# Shaping a nanobody against a PRC-barrel protein

The target is a PRC-barrel domain-containing protein from Actinomycetes, possibly a single domain of it. The site combines a helix near the N-terminus, a short acidic loop and a helix near the C-terminus.

Target sequence: MSYLMELWDYRPDVYDRGQSLDLVGYHVQATDGKIGSVDEATYEVGESYIIVDTGPWIFGKKVMLPAQVITSIDPQERYVHVARTKAEIKDSPEFDEARFKEPEYRASLGDYYGRFPR

Starting nanobody: EVQLLESGGGEVQPGGSLRLSCAASGFTFPVIYDSWYRQAPGKQREWVSVINYRGRIDYAESVKGRFTISRDNAKNTLYLQMSSLRAEDTAVYYCAKLVAIDDGRVKTYWGQGTLVTVKP

Computed backbone of the complex, before any changes:
């Protein structure tokens, strides 16, 4: 199975689907700083991602992160850690609330994030 | 050689139904997304529906509740059941397959389209 297909799944050691943990409101931490908080999260196999409200960081814009880029979740402190820098996330294909479900946008994110080290 | 062939288009009255089919052949790479798009005269092509490799389905808001995407992997055929059709659904409908061609690279294959006309 291509890594590109796995991109939209949480890593098995990061999220336990049996516990039904809700990530909305969690703080999101890039490797080099905070990027915002989880505005929306999904948990379905092959359709897992978070949408991050970046607040003041990117002029109140949102970014979409495929679940595979999440490296750890801390339920006690309510943090989500991701394997990308702030710059890498800022350079990702721009999130559009009207079009983010389209296969071409999902593919562009997959192409972008799939080229980074796991 | 990769081929996608749509069928099932035609003329229908408002409120009517049609079922589109898309027969696929020649694919050797994993298919990530099976999708339907449409293009009305003078407009940009727009996304209609998708089913991914794990069976997750989504729809454009304009067709949600009226259109149903499905797939028969044994026949290599994608379907779009359209009901409660409206004049604004008039368009050429295209199937598309987005495939993984290498690590982090994708390609979209398009069919030739099938015309759906909803008479006023």
């Amino acid at each position: 199975m291509s890594y590109l297909m796995e991109l939209w799944d949480y890593r098995p050691d990061v999220y336990d689907r049996g516990q039904s943990l809700d990530l909305v409101g969690y703080h999101v931490q890039a490797t080099d700083g905070k990027i915002g908080s989880v505005d929306e999260a999904t948990y379905e196999v092959g359709e897992s991602y978070i949408i991050v409200d970046t607040g003041p960081w990117i002029f109140g814009k949102k970014v979409m992160l495929p679940a595979q880029v999440i490296t750890s979740i801390d339920p006690q402190e309510r943090y989500v850690h991701v394997a990308r820098t702030k710059a890498e996330i800022k350079d990702s294909p721009e999130f559009d609330e009207a079009r983010f479900k389209e296969p071409e946008y999902r593919a562009s994110l997959g192409d972008y994030y799939g080229r980074f080290p796991r | 050689e990769v081929q996608l062939l749509e069928s099932g288009g035609g003329e229908v009255q408002p409120g009517g139904s049609l079922r589109l089919s898309c027969a696929a052949s020649g694919f050797t790479f994993p298919v990530i997304y099976d999708s339907w798009y449409r293009q009305a005269p003078g407009k940009q092509r727009e996304w209609v529906s998708v089913i991914n490799y794990r069976g997750r389905i989504d729809y454009a808001e304009s067709v949600k509740g009226r259109f149903t995407i499905s797939r028969d992997n044994a026949k290599n055929t994608l379907y779009l059941q359209m009901s409660s059709l409206r004049a604004e659904d008039t368009a050429v409908y295209y199937c598309a397959k987005l495939v993984a061609i290498d690590d982090g690279r994708v390609k979209t294959y398009w069919g030739q389209g099938t015309l759906v006309t909803v008479k006023p």

All structures and outcomes here are computed rather than measured, with predicted binding judged by a model's score for the interface. Numbering runs sequentially along each chain, not by an antibody scheme. Each mutant is made from and compared with the template, the best design so far.

## Around target Pro103

Can the binder's CDR1 take a long, positive side chain, as in S35R?

Result: The mutant ranks far lower. Binder Ser35 only grazes target Pro103, and with arginine there is no reliable predicted complex. A residue that contributes little may still have little room to grow.

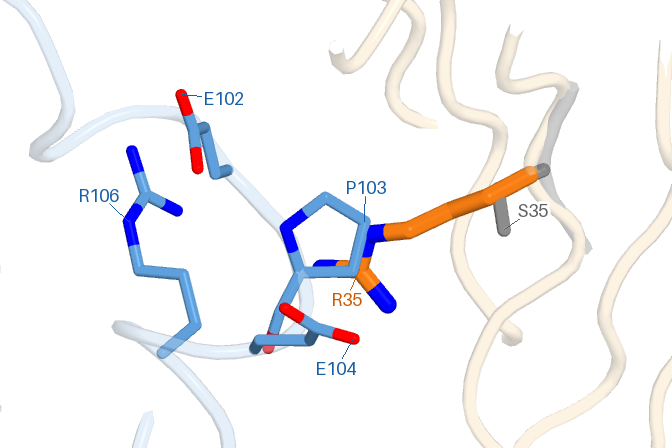
S35R overlaid on the template's pose near target Pro103 and Glu104, with the old side chain gray, the new one orange and target residues blue. Here and below, any dashes link polar atoms that lie close in one sampled model; the text follows the consensus of the predictions, so the two can differ.

What happens when Y33G removes a CDR1 side chain altogether?

Result: The calculation strongly disfavors it. Binder Tyr33 rests against target Pro103 and Arg106, whereas the glycine mutant cannot be placed with confidence. Losing the ring probably costs packing and may loosen the loop.

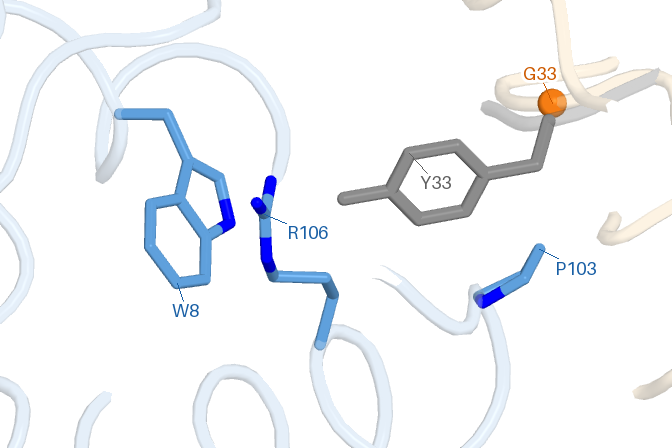
Y33G overlaid on the template's pose, with target Trp8, Pro103 and Arg106.

How does S35R+L98V fare, pairing the arginine with a shorter CDR3 residue?

Result: It is far inferior by the score. Binder Leu98 lies against target Ala107 in the template, but the mutant's placement is uncertain. Since S35R alone does similar damage, the valine's effect is unknown.

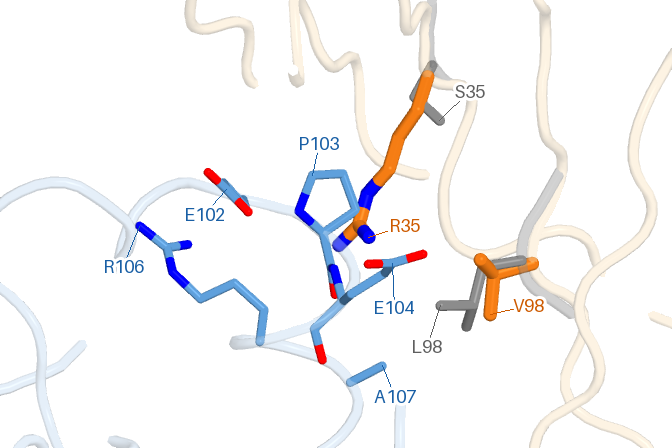
S35R+L98V overlaid on the template's pose, with target Pro103 and Ala107.

Would an uncharged, branched side chain suit this spot, as in S35I?

Result: This mutant ranks much lower. Isoleucine could in principle pack against target Pro103, yet no dependable pose emerges, so charge is unlikely to be the only obstacle.

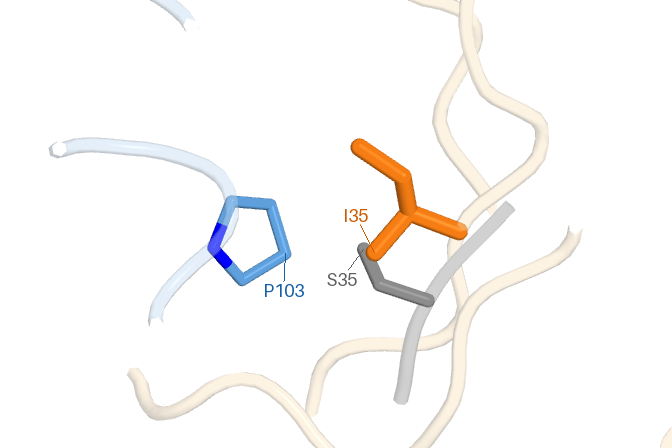
S35I beside target Pro103.

And S35L, which moves the branch away from the backbone?

Result: It too is strongly disfavored, with no convincing fit near target Pro103. Both isomers are bulkier than serine, which points to size more than branching.

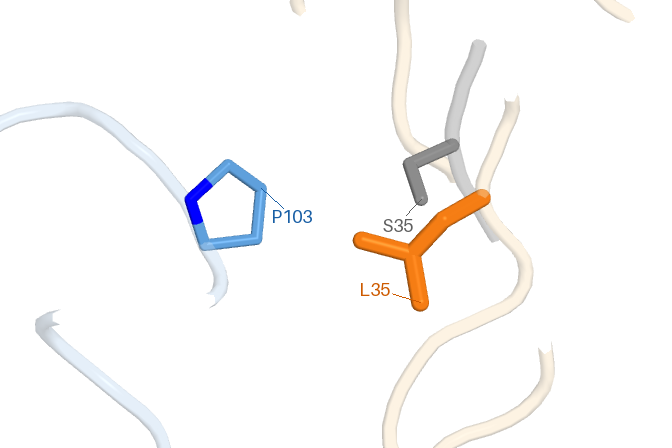
S35L beside target Pro103.

## The two helices

What if V31F+Y53A adds a ring to CDR1 and takes one from CDR2?

Result: The pair ranks far lower. Binder Val31 only brushes target Met5, while binder Tyr53 packs against that methionine and hydrogen-bonds to its backbone. Losing the tyrosine could explain why the mutant has no trustworthy pose, but neither mutation is tested alone.

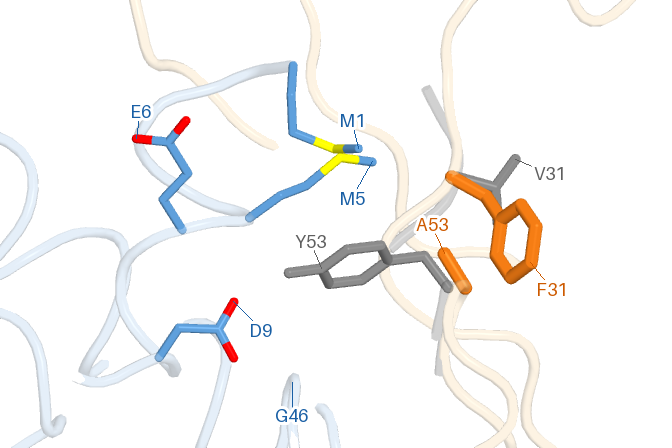
V31F+Y53A overlaid on the template's pose, with target Met5, Glu6 and Asp9.

Does one extra carbon in CDR3 matter, as in V106I?

Result: The mutant is far superior by the score and becomes the template. Binder Val106 touches target Leu4, and isoleucine keeps that contact while reaching target Ala107, apparently bridging nonpolar surfaces on both helices. Elsewhere, binder Arg56 gains a hydrogen bond to the backbone of target Val45 and binder Leu98 meets target Pro103, although binder Ile32 leaves target Leu4.

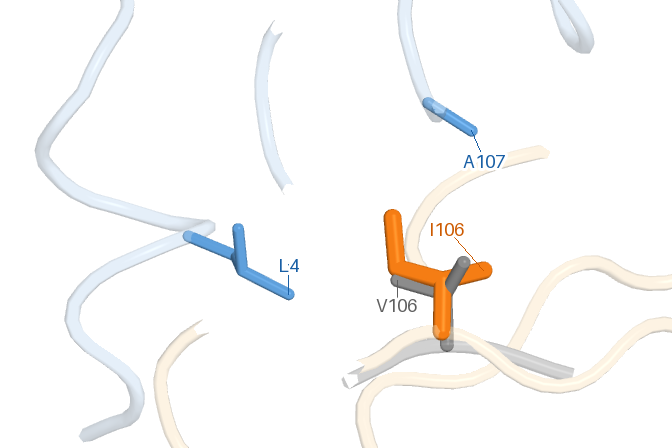
V106I with target Leu4 and Ala107.

Can a flexible, nonpolar chain replace the CDR2 ring, as in Y53M?

Result: The calculation heavily disfavors it, and the binder's position becomes uncertain. Methionine cannot donate tyrosine's hydrogen bond to the backbone of target Met5, so the hydroxyl, the ring or both seem important.

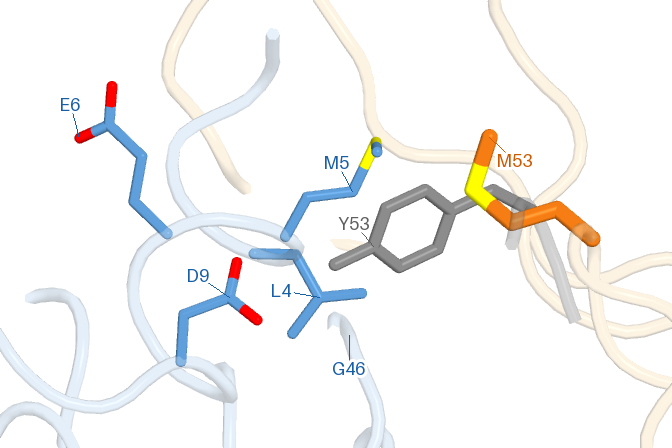
Y53M with target Leu4, Met5 and Glu6.

What about Y33K+R54Y, putting a positive charge in CDR1 and a ring in CDR2?

Result: It ranks far below the template. Binder Tyr33 normally covers target Pro103, Arg106 and Ala107, and binder Arg54 lies along target Val45 and Gly46. The mutant yields no credible complex. Lysine near target Arg106 may be repelled, but either mutation could be responsible.

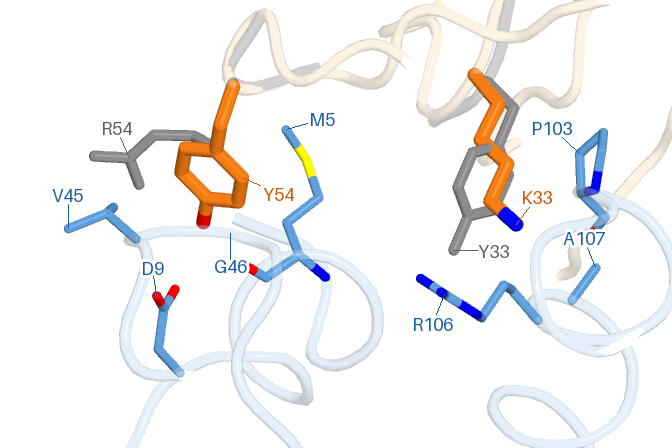
Y33K+R54Y overlaid on the template's pose, with target Val45, Gly46, Pro103 and Arg106.

How does further growth in CDR3, through I106Y, compare?

Result: It is much inferior by the score. Tyrosine keeps the contacts with target Leu4 and Ala107, reaches target Gly110 and Asp111, and adds hydrogen bonds. However, binder Asn52, Arg54 and Arg56 lose contacts with target Val45 and Gly46, and Asn52 bonds to target Glu47 instead. The large ring may shift the binder along that loop, paying for local gains elsewhere.

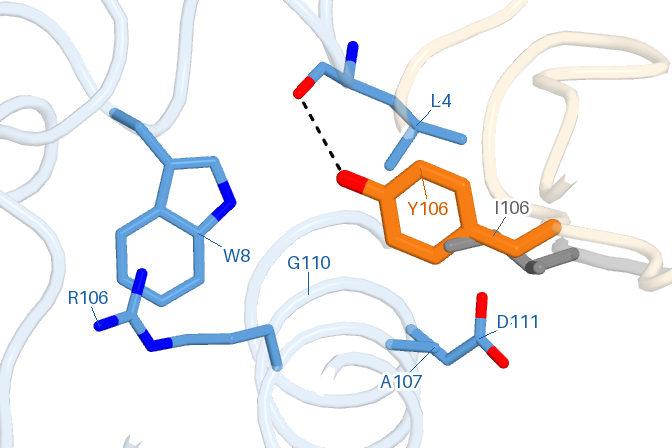
I106Y with target Leu4, Ala107, Gly110 and Asp111.

## CDR2 and the acidic loop

What does stiffening CDR2 with N52P do?

Result: The mutant ranks far lower and has no well-defined pose. Binder Asn52 hydrogen-bonds to the backbone of target Gly46. Proline cannot donate such a bond and may also distort CDR2.

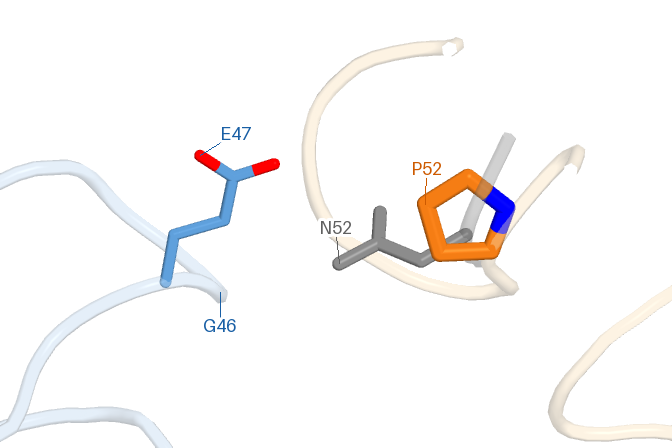
N52P with target Gly46 and Glu47.

Does lengthening an acidic side chain, with D58E, make a difference?

Result: It ranks about the same, and the template stays. Either acid forms a salt bridge with target Lys101 while sitting near the like charge of target Glu47. A new hydrogen bond from the backbone of binder Ile106 to target Asp111 brings no clear benefit.

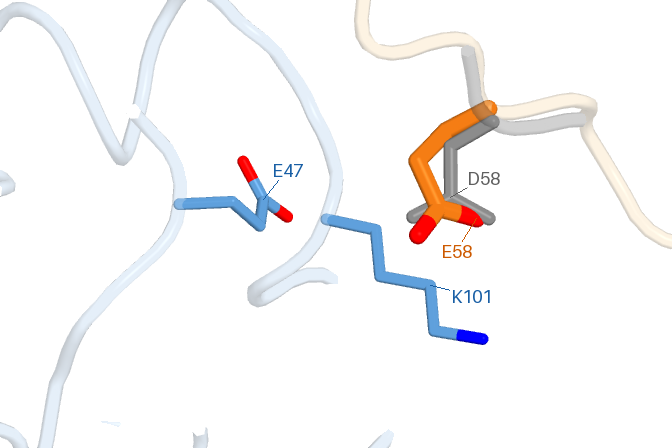
D58E with target Glu47 and Lys101.

## CDR1 and CDR3 against the helices

What if I32Y+Y33L moves the CDR1 ring back one position?

Result: The pair is strongly disfavored by the calculation. Where binder Ile32 touches only target Met5, Tyr32 also reaches target Leu4 and Trp8, hydrogen-bonding to Trp8 and the backbone of target Arg106. Binder Leu33 keeps target Pro103 but loses Arg106 and Ala107. That loss may outweigh the gains, though the two effects cannot be separated.

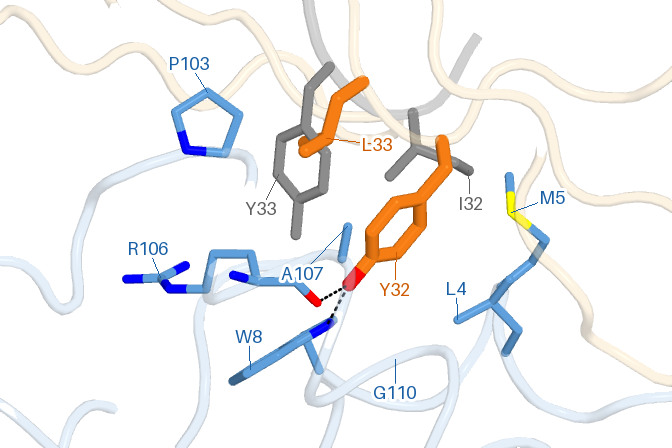
I32Y+Y33L with target Met5, Trp8, Pro103 and Arg106.

Could a smaller polar residue serve there, as in Y33N?

Result: It is far inferior by the score, and the model cannot settle on a pose. Asparagine can hydrogen-bond but probably lacks the breadth to cover target Pro103, Arg106 and Ala107.

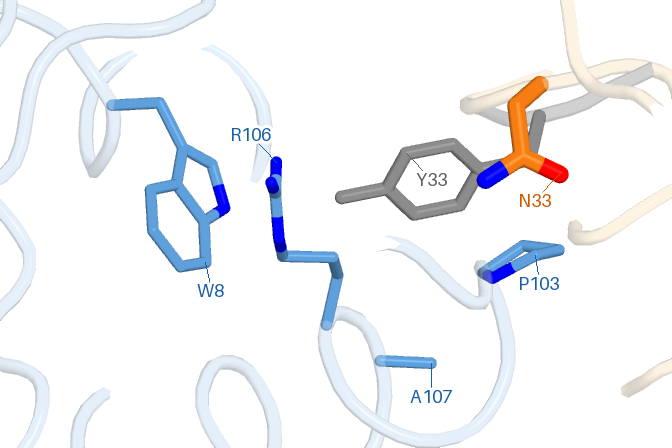
Y33N overlaid on the template's pose, with target Pro103, Arg106 and Ala107.

What follows when R105Q removes a charge from CDR3?

Result: The ranking is essentially unchanged, and the mutation is not kept. Both side chains merely skim target Leu4 and Asp111, suggesting a peripheral position. Binder Asp103 gains a salt bridge to target Arg118 without evident reward.

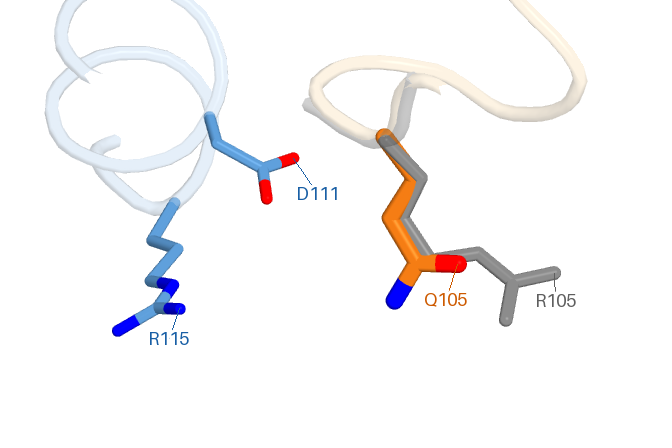
R105Q with target Asp111 and Arg115.

Would a short, negative side chain suit CDR1, as in S35D?

Result: It ranks far lower, with no reliable placement beside target Pro103. Positive, nonpolar and negative replacements all fare badly, and all are larger than serine. Crowding, at the interface or within the nanobody, is a plausible cause.

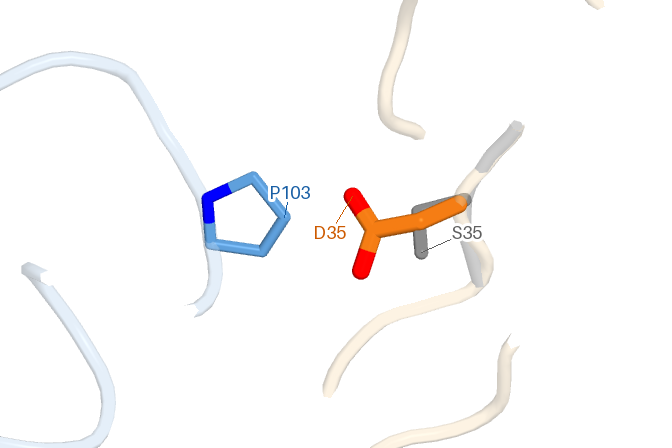
S35D overlaid on the template's pose, with target Pro103.

Does shape alone count, when I32L swaps one isomer for another?

Result: The mutant ranks higher and becomes the template. Binder Leu32 keeps the contact with target Met5 and adds Leu4, probably because its branching fits this nonpolar patch better. Binder Tyr33 also gains a hydrogen bond to target Trp8, and binder Ile106 engages target Asp111.

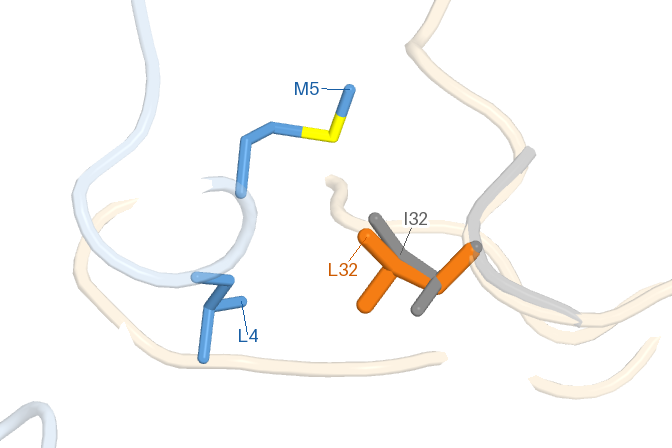
I32L with target Leu4 and Met5.

How do two tyrosines in CDR3 fare, in L98Y+R105Y?

Result: The calculation favors the pair, and both are kept. Binder Leu98 touches target Pro103, while Tyr98 extends over target Glu104 and Ala107 too and hydrogen-bonds to Glu104, which loses its contact with binder Tyr37. Binder Tyr105, like the arginine, hardly meets the target. Tyr98 thus looks the likelier contributor, but no mutant isolates it.

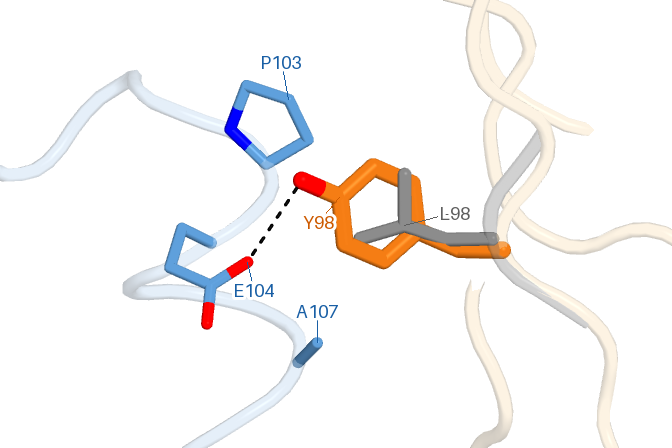
L98Y with target Pro103, Glu104 and Ala107.

## The whole interface

The best design carries I32L+L98Y+R105Y+V106I. It ranks far higher than the starting nanobody, and its interface is predicted with confidence.

Final sequence: EVQLLESGGGEVQPGGSLRLSCAASGFTFPVLYDSWYRQAPGKQREWVSVINYRGRIDYAESVKGRFTISRDNAKNTLYLQMSSLRAEDTAVYYCAKYVAIDDGYIKTYWGQGTLVTVKP

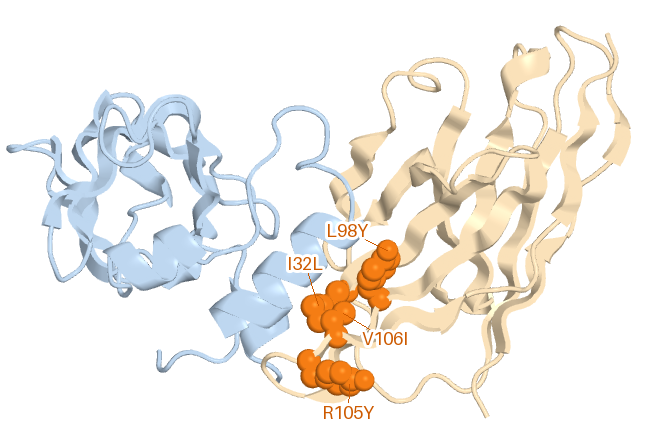
The final complex, with the target pale blue, the binder pale orange and side chains that differ from the start as orange spheres.

The predictions favor medium-sized nonpolar side chains around target Leu4: leucine at binder position 32, which also meets target Met5, and isoleucine at 106, which spans to target Ala107. They favor tyrosines that both pack and hydrogen-bond, at binder position 33 by target Pro103 and Trp8, at 53 by target Met5, and probably at 98 by target Glu104. Binder Asn52 is worth keeping for its bond to the acidic loop, either acid at 58 pairs with target Lys101, and binder position 105 appears tolerant.

The predictions argue against enlarging binder Ser35, replacing Tyr33 or Tyr53, or placing proline at 52. They also disfavor tyrosine at 106, where added helix contacts come with lost contacts at the acidic loop.